# Mutating a nanobody against the strand face of a PqqD family protein

A tyrosine stands out at one end of this site, on a target from the PqqD family. Beside it, leucines and valines form a greasy strand face edged by a glutamine and several acidic residues.

Target sequence, possibly one domain of the protein: MLAMKIEISDEVLFQEVSGETVLLDLASEQYFGLDAVGTRVWQLLGAGASAEAVVETLLEEYEVEREQLAADIDELLGRLAEAGLIRIVDEAGD

Starting nanobody: QVQLVESGGGLVQAGGSLRLSCAASGYLDDNYILGWFRQAPGKEREGVAAMNNDGDSTLYADSVKGRFTISRDKGKNTVYLQMDSLKPEDTATYYCAALLAQRYGRPDWQWGQGTQVTVSS

Folding the sequences together gives this model.
């Protein structure tokens, strides 16, 4: 997780309001809602943050244990990747 | 509550143009993604174009890229689909739709009743 590169699909449309986000993949017609924390993750990924940087940034913004936050972010990234909204690239390569 | 009413459909020859309009009556809440979908007889509905509520991001189906343009006029509460270089394959009922975010992560589409576009060769 920490060494992973995250690429956001440029085929995703999103709209943020009041700290929450709706995402749409037009081709598949799949869509998702993100709560406040998920929205913050999405913002950081859009700014080019690595998964490690997302965790470090959110630890500064929320009162939460590192282990729990990392697990929650890992689960969210997995769901986003399964939906085709992001692509996770392992550092190990082949 | 939002009601969406499409207009501007019709019969046009291949190579021609049409502009569809979608008037929204009622309040458009934040978190809307606005879109155009189409359904030809005997086929499943497919997404054609979408834009976010801020209007700074748009997506198009590959089949219409470069030919169709989605836009909106917030002052008139209206969404448009400019369709250029029309092909017989574009013949379908076109629907305007708005995707509303709902609590508990179950967003839902609100649909218009549709307008027919027929492109003859």
């Amino acid at each position: 997780m920490l060494a992973m590169k995250i690429e956001i699909s440029d085929e995703v449309l999103f709209q943020e309001v009041s700290g929450e986000t709706v995402l749409l993949d037009l081709a598949s017609e799949q869509y998702f809602g993100l709560d406040a924390v998920g929205t913050r993750v999405w913002q950081l990924l859009g700014a080019g943050a690595s998964a490690e940087a997302v965790v470090e940034t959110l630890l500064e913004e929320y009162e939460v244990e590192r282990e729990q936050l990392a697990a929650d972010i890992d689960e969210l990234l997995g769901r986003l990747a399964e939906a085709g909204l992001i692509r996770i690239v392992d550092e190990a390569g082949d | 509550q939002v009601q969406l009413v499409e207009s501007g459909g019709g019969l046009v020859q291949a190579g021609g143009s049409l502009r569809l309009s979608c008037a929204a009556s009622g309040y458009l809440d934040d978190n809307y993604i606005l879109g155009w979908f189409r359904q030809a007889p005997g086929k499943e509905r497919e997404g054609v174009a979408a834009m976010n509520n801020d209007g700074d991001s748009t997506l198009y189906a590959d089949s219409v890229k470069g030919r169709f343009t989605i836009s909106r006029d917030k002052g008139k509460n209206t969404v448009y689909l400019q369709m250029d270089s029309l092909k017989p394959e574009d013949t379908a009922t076109y629907y305007c739709a708005a995707l509303l975010a709902q609590r508990y992560g179950r967003p839902d589409w609100q649909w218009g009743q549709g307008t027919q576009v027929t492109v003859s060769s």

The structures and binding effects here are computed best guesses, and none is measured.

Numbering is sequential along each chain, with no antibody scheme. Mutations and spelled-out residues belong to the nanobody, and three-letter names to the target unless marked otherwise. Each variant builds on the running best.

## The hydrophobic face and CDR2

We begin with aspartate 30 to tyrosine, methionine 51 to serine, leucine 99 to tryptophan and tryptophan 109 to methionine. In that order, the originals have no steady contact, graze Leu13, pack on Val22 and Tyr31, and cover Leu24. I'd flag this one as predicted to be far looser than the running best. No reliable pose emerges. Swapping the sizes of two packing residues may spoil the fit.

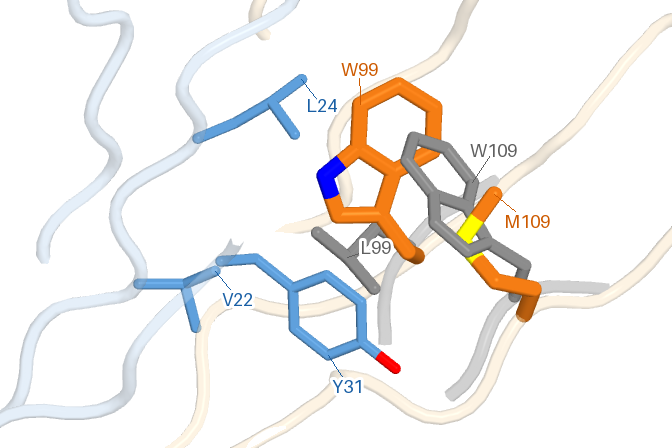
Leucine 99 to tryptophan and tryptophan 109 to methionine, overlaid on the earlier pose, with old side chains gray, new ones orange and target Val22, Leu24 and Tyr31 blue. Here and below, any dashes link polar atoms that lie close in one sampled model; the description keeps to bonds found in a majority of the models.

Next come asparagine 53 to aspartate, serine 57 to methionine, leucine 59 to methionine and alanine 101 to serine. Position 53 holds Gln15, 57 brushes Leu13, 59 covers Glu11 through Leu13 plus Leu26, and 101 brushes Val22. Relative to the running best, this is predicted to bind better, and it carries forward. Methionine 57 reaches Leu13 and Phe14, plausibly burying more hydrophobic surface, though methionine 59 touches less than leucine did.

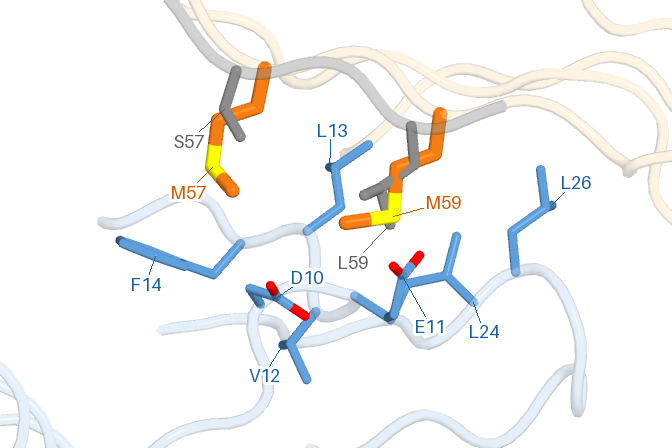
Leucine 59 to methionine and serine 57 to methionine, near Glu11, Leu13 and Phe14.

Now take asparagine 31 to threonine and aspartate 53 to asparagine. The first hydrogen-bonds to the Val17 and Glu20 backbones and packs on Val17 and Val22, while the second holds Gln15. Predicted binding afterward: improved, tentatively, so both are kept. Threonine makes fewer contacts and position 53 keeps its own. Shedding a negative charge near an acidic target may help.

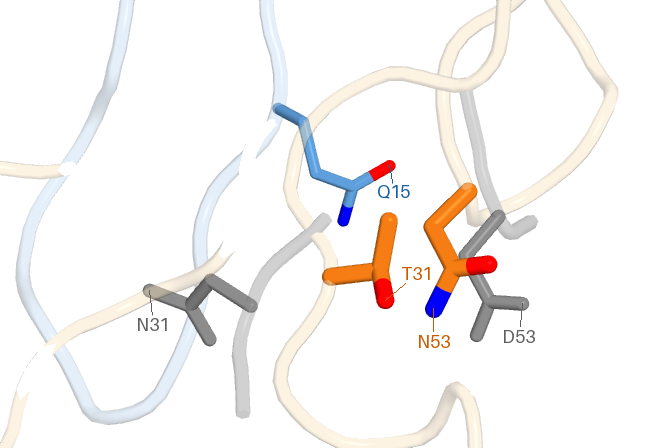
Asparagine 31 to threonine and aspartate 53 to asparagine near Gln15, with the old binder overlaid on the new pose.

Alanine 50 to methionine comes with asparagine 52 to isoleucine. Alanine skims Leu13, Leu24 and Leu26; asparagine packs on Leu13 and Gln15 and bonds to the Phe14 backbone. Flag this pair as expected to be much looser. The model finds no convincing pose. Isoleucine's side chain cannot hydrogen-bond, and methionine may crowd the leucines.

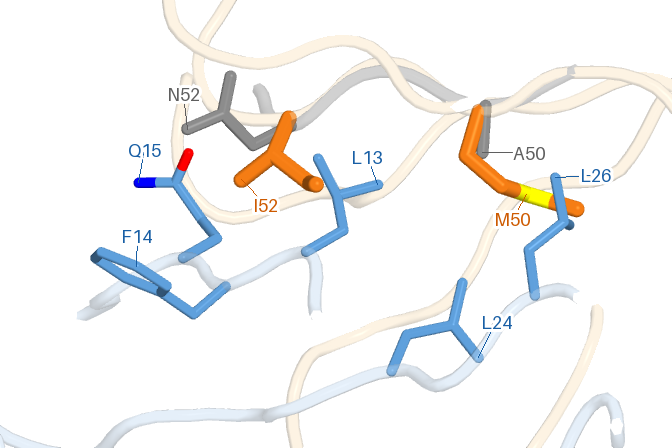
Asparagine 52 to isoleucine and alanine 50 to methionine, overlaid on the earlier pose near Leu13, Phe14 and Leu26.

Consider threonine 31 to asparagine with aspartate 54 to alanine. Threonine grazes Gln15 and Val17, while aspartate grips Gln15 through both backbone and side chain. Against the running best, this is expected to bind far worse. Asparagine only brushes Val17, and alanine keeps just the backbone bond, so the reduced hold on Gln15 is a likely cost.

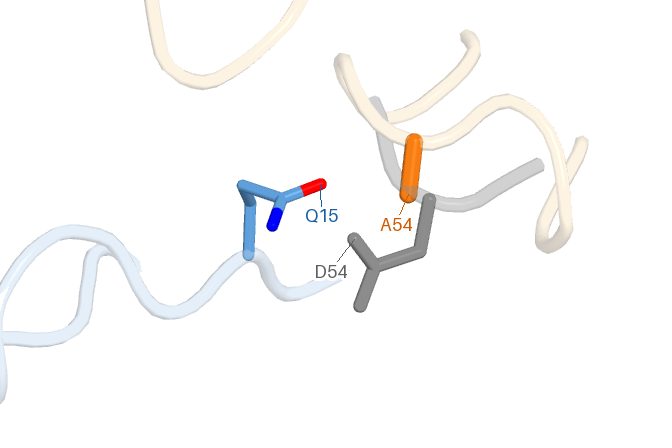
Aspartate 54 to alanine, beside Gln15.

Another variant combines methionine 57 to tyrosine, methionine 59 to valine, leucine 99 to tryptophan and proline 107 to leucine. The methionines span Glu11 through Phe14, leucine meets Tyr31, and proline meets Tyr31 and Val22. Expected binding: sharply reduced. No dependable pose forms. Tryptophan 99 is again a suspect, but is not isolated.

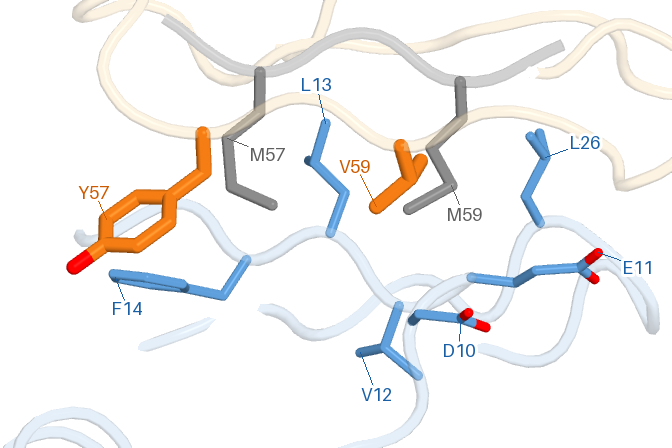
Methionine 59 to valine and methionine 57 to tyrosine, near Glu11, Val12, Leu13 and Phe14.

## CDR1 and the Val17–Val22 patch

Aspartate 30 to asparagine is paired with tyrosine 32 to glycine. Aspartate brushes Val17, and tyrosine lies across Gln15, Val17, Thr21 and Val22. I'd flag this one as predicted to be tighter, making it the running best. Glycine hardly touches the target, but isoleucine 33 gains Val22, leucine 99 gains Leu24 and serine 101 gains Val17. Removing the ring may let these neighbors settle in.

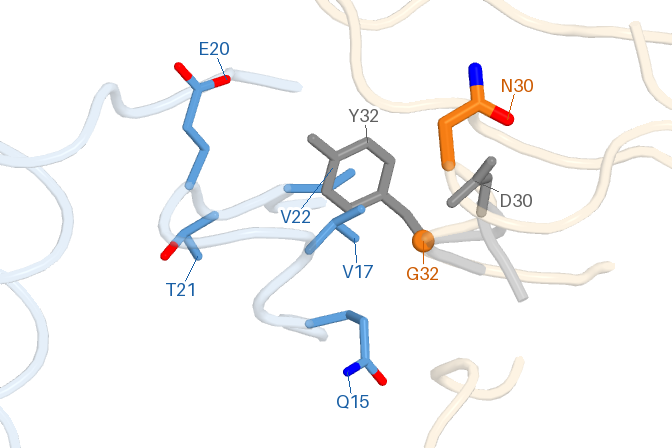
Tyrosine 32 to glycine and aspartate 30 to asparagine, near Gln15, Val17 and Val22.

Then come asparagine 30 to aspartate and glycine 32 to leucine, both at lightly touching positions near Val17. Relative to the running best, this is predicted to bind much worse. Aspartate has no steady contact. Leucine packs on Gln15, Val17 and Val22, but isoleucine 33 loses Val22 and alanine 50 loses Leu26, as though the added bulk props the surfaces apart.

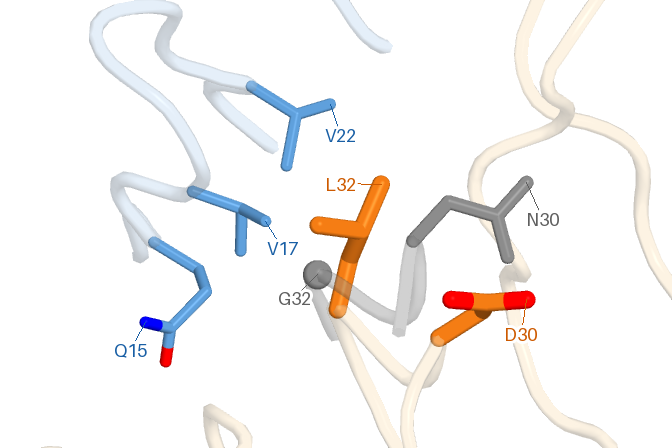
Glycine 32 to leucine and asparagine 30 to aspartate, near Gln15, Val17 and Val22.

Try asparagine 30 to threonine with isoleucine 33 to glutamine. Asparagine skims Val17, while isoleucine sits among Leu13, Val22 and Leu24. Predicted binding: greatly reduced. The pose becomes uncertain, plausibly because a polar amide suits that greasy cluster poorly.

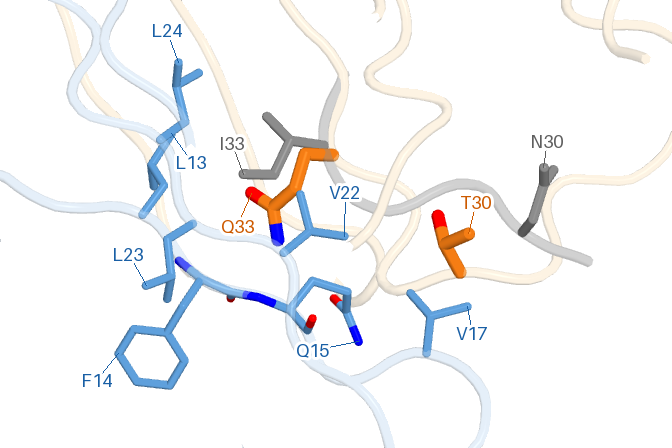
Isoleucine 33 to glutamine and asparagine 30 to threonine, overlaid on the earlier pose near Leu13, Val17, Val22 and Leu24.

The next set is glycine 32 to tyrosine, aspartate 54 to alanine, methionine 57 to glutamine and methionine 59 to leucine. Glycine grazes the valine patch, aspartate holds Gln15, and the methionines cover Glu11, Leu13 and Phe14. Flag it as expected to be looser. Glutamine bonds to the Val12 and Phe14 backbones, leucine adds Val12, and the nanobody's Lys65 pairs with Glu11. Those gains apparently fail to offset a reduced grip on Gln15 and tyrosine displacing isoleucine 33 and leucine 99 from Val22.

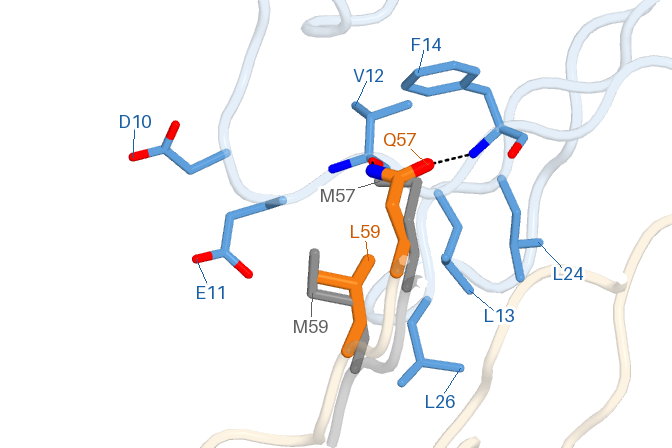
Methionine 59 to leucine and methionine 57 to glutamine, near Val12, Leu13 and Phe14.

Glycine 32 to leucine returns, now with arginine 103 to leucine. Glycine grazes Gln15, Val17 and Val22, and arginine brushes Glu20. Compared with the running best, this is computed to bind far worse. Leucine 103 makes no steady contact, and leucine 32 again seems to take Val22 from isoleucine 33. The framework also loses its bond to Glu29, and the nanobody's Asp62 sits near the like-charged Glu11.

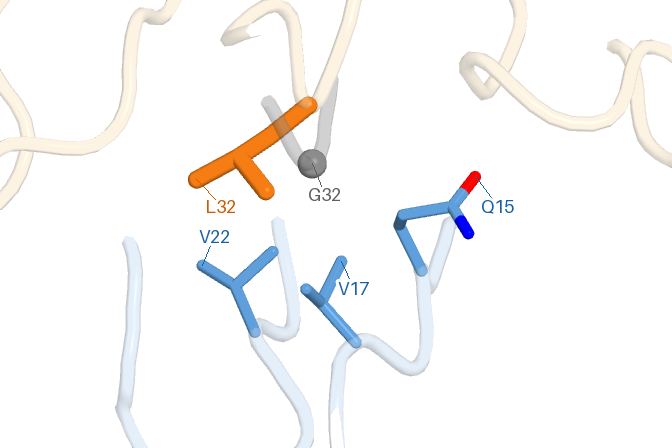
Glycine 32 to leucine, near Gln15, Val17 and Val22.

## CDR3 and the Tyr31 strand

Here we have methionine 51 to alanine, arginine 103 to lysine, arginine 106 to lysine and proline 107 to arginine. The first two graze Leu13 and Glu20 respectively, arginine 106 packs on Tyr31, and proline rests on Val22, Phe32 and Gly33. Modelled binding: strongly reduced. No trustworthy pose appears. A long, charged side chain may not fit where proline lies against the strand.

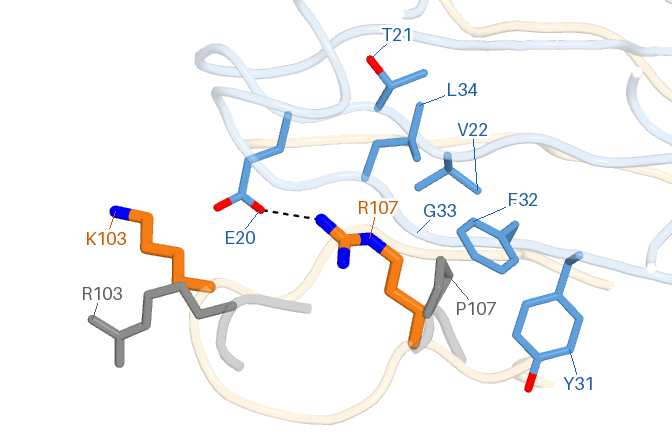
Proline 107 to arginine and arginine 103 to lysine, near Glu20, Val22, Phe32 and Gly33.

Isoleucine 33 to tryptophan accompanies leucine 99 to histidine. Both originals pack on Val22 and Leu24, with isoleucine also on Leu13 and leucine on Tyr31. I'd flag this one as predicted to be far looser. The model cannot place it confidently, perhaps because rigid rings fit poorly where branched aliphatic chains nest.

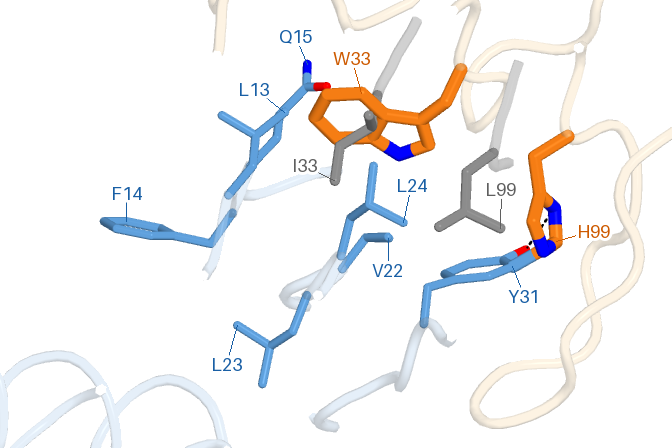
Isoleucine 33 to tryptophan and leucine 99 to histidine, near Leu13, Val22, Leu24 and Tyr31.

Threonine 58 to lysine joins leucine 99 to glutamate. Threonine only brushes Leu13, whereas leucine contacts Val22, Leu24 and Tyr31. Relative to the running best, this is expected to bind much worse. It yields no reliable pose, and burying a carboxylate on hydrophobic surface is the likelier cause.

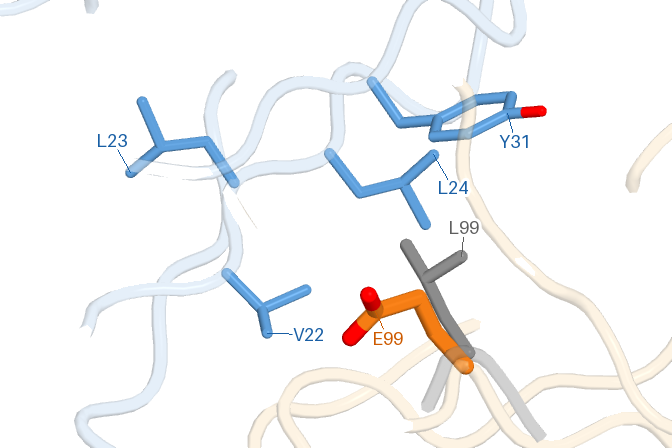
Leucine 99 to glutamate, overlaid on the earlier pose near Val22, Leu24 and Tyr31.

Now for serine 101 to glycine and proline 107 to serine. The old serine packs on Val17, and proline on Val22, Phe32 and Gly33. Predicted binding: reduced, tentatively. Both replacements merely skim the target, so thinner packing and a floppier loop could explain it.

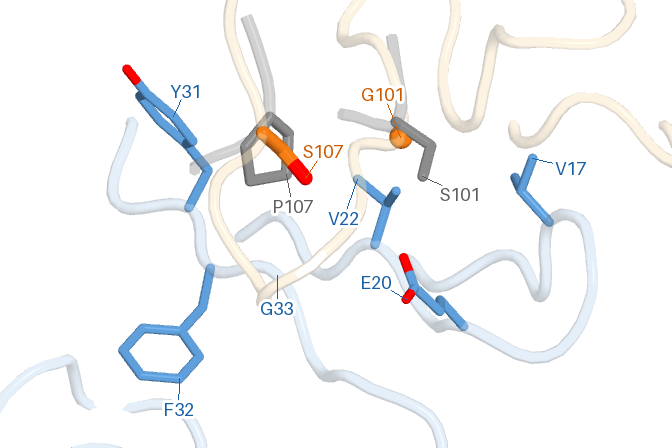
Proline 107 to serine and serine 101 to glycine, near Val17, Val22, Phe32 and Gly33.

Glutamine 102 to leucine goes with proline 107 to threonine. Glutamine brushes Glu20, and proline has those same three contacts. Flag this one as expected to be tighter; it becomes the running best. Leucine has no steady contact, while threonine packs along Tyr31, Phe32 and Gly33. The nanobody's Tyr104 and Gly105 gain backbone bonds to Glu20, and its Asp108 bonds to Tyr31. Either mutation could be reshaping the loop.

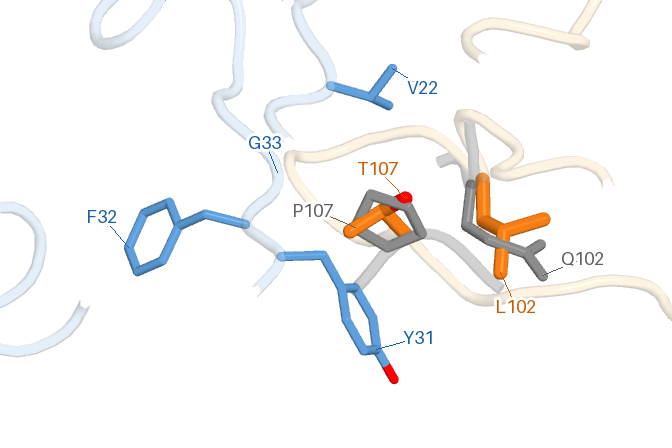
Proline 107 to threonine and glutamine 102 to leucine, near Tyr31, Phe32 and Gly33.

## Around Val22 and the Phe14 backbone

Take isoleucine 33 to histidine with leucine 100 to arginine. Isoleucine covers Leu13, Val22 and Leu24, and leucine grazes Val22. Against the running best, this is predicted to bind far worse. Histidine keeps that packing, adds Phe14 and bonds to the Val22 backbone. Arginine has no steady contact, and aspartate 108 loses Tyr31. The contacts hardly explain so large a drop, though burying a polar ring may be costly.

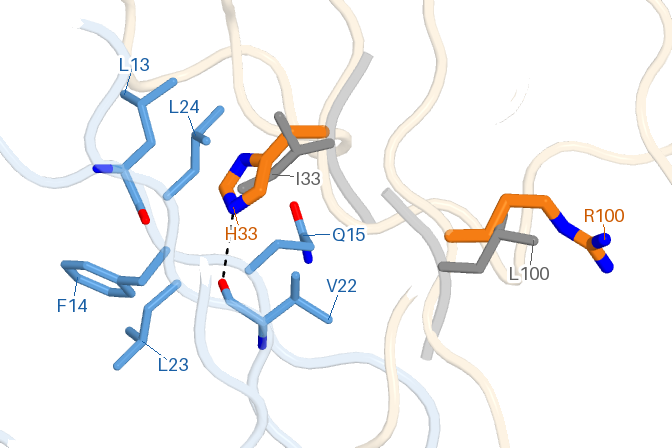
Isoleucine 33 to histidine and leucine 100 to arginine, near Leu13, Phe14, Val22 and Leu24.

Glycine 32 to glutamate is combined with asparagine 52 to aspartate. Glycine skims Gln15 and the valine patch, and asparagine bonds to the Phe14 backbone. Expected binding: greatly reduced. No convincing pose remains. Both add negative charge against an acidic target, and aspartate lacks the amide's hydrogen-bond donor.

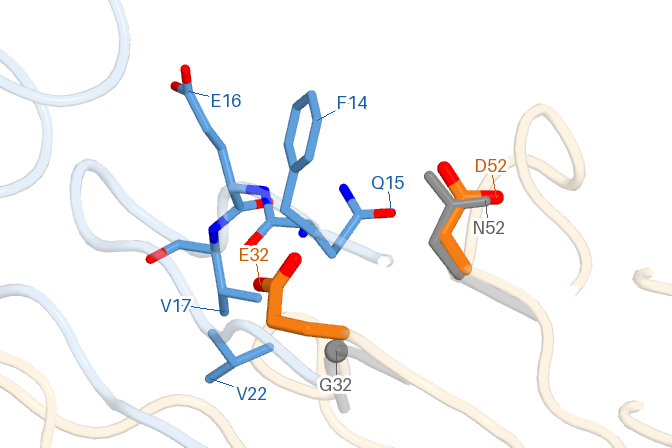
Glycine 32 to glutamate and asparagine 52 to aspartate, overlaid on the earlier pose near Phe14, Gln15 and Val17.

Asparagine 30 to glycine, asparagine 52 to glycine and leucine 99 to glycine arrive with serine 101 to leucine. Positions 30 and 101 touch Val17, 52 bonds to Phe14, and 99 packs on Val22 and Tyr31. I'd flag this one as predicted to be much looser. The pose is unresolved, plausibly because two anchoring side chains vanish together.

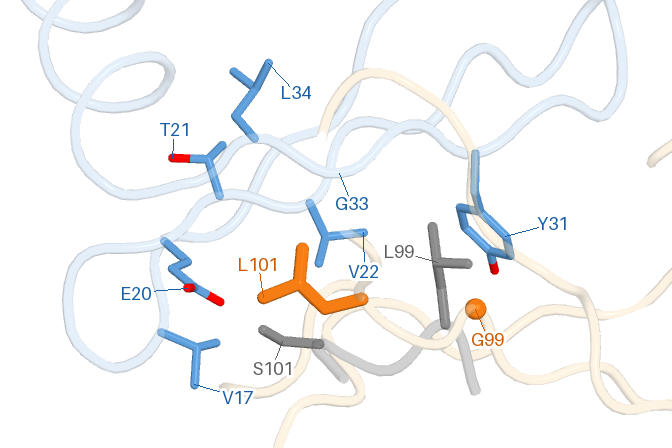
Serine 101 to leucine and leucine 99 to glycine, near Val17, Val22 and Tyr31.

## What this target wants

The overall best is the variant that introduces leucine 102 and threonine 107. It also carries asparagine 30, threonine 31, glycine 32, methionines 57 and 59, and serine 101. It has a confidently modelled interface and is predicted to bind far better than the start.

Final nanobody: QVQLVESGGGLVQAGGSLRLSCAASGYLDNTGILGWFRQAPGKEREGVAAMNNDGDMTMYADSVKGRFTISRDKGKNTVYLQMDSLKPEDTATYYCAALLSLRYGRTDWQWGQGTQVTVSS

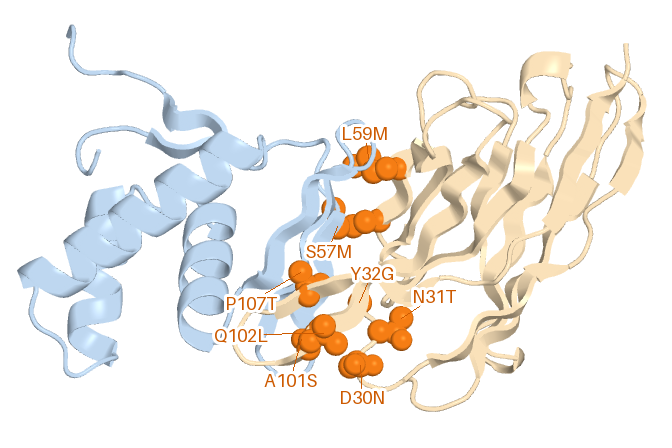
The whole final complex, target pale blue and nanobody pale orange, with side chains that differ from the start as orange spheres.

Because mutations come in groups, each preference is an inference. The predictions favor branched aliphatic side chains at nanobody positions 33 and 99, covering Leu13, Val22, Leu24 and Tyr31, with tryptophan 109 alongside. In CDR2, they favor asparagine 52 on the Phe14 backbone, asparagine 53 and aspartate 54 on Gln15, and flexible methionines at 57 and 59 over Leu13. Glycine 32 appears to leave room for close packing, while a compact threonine 107 suits a CDR3 that bonds to Glu20 and Tyr31.

The predictions argue against bulk at position 32, rings or polar groups at 33 and 99, long side chains at 107, and removing the hydrogen-bonding groups at 52 and 54. They favor a close fit across the whole face over extra contacts at any one residue.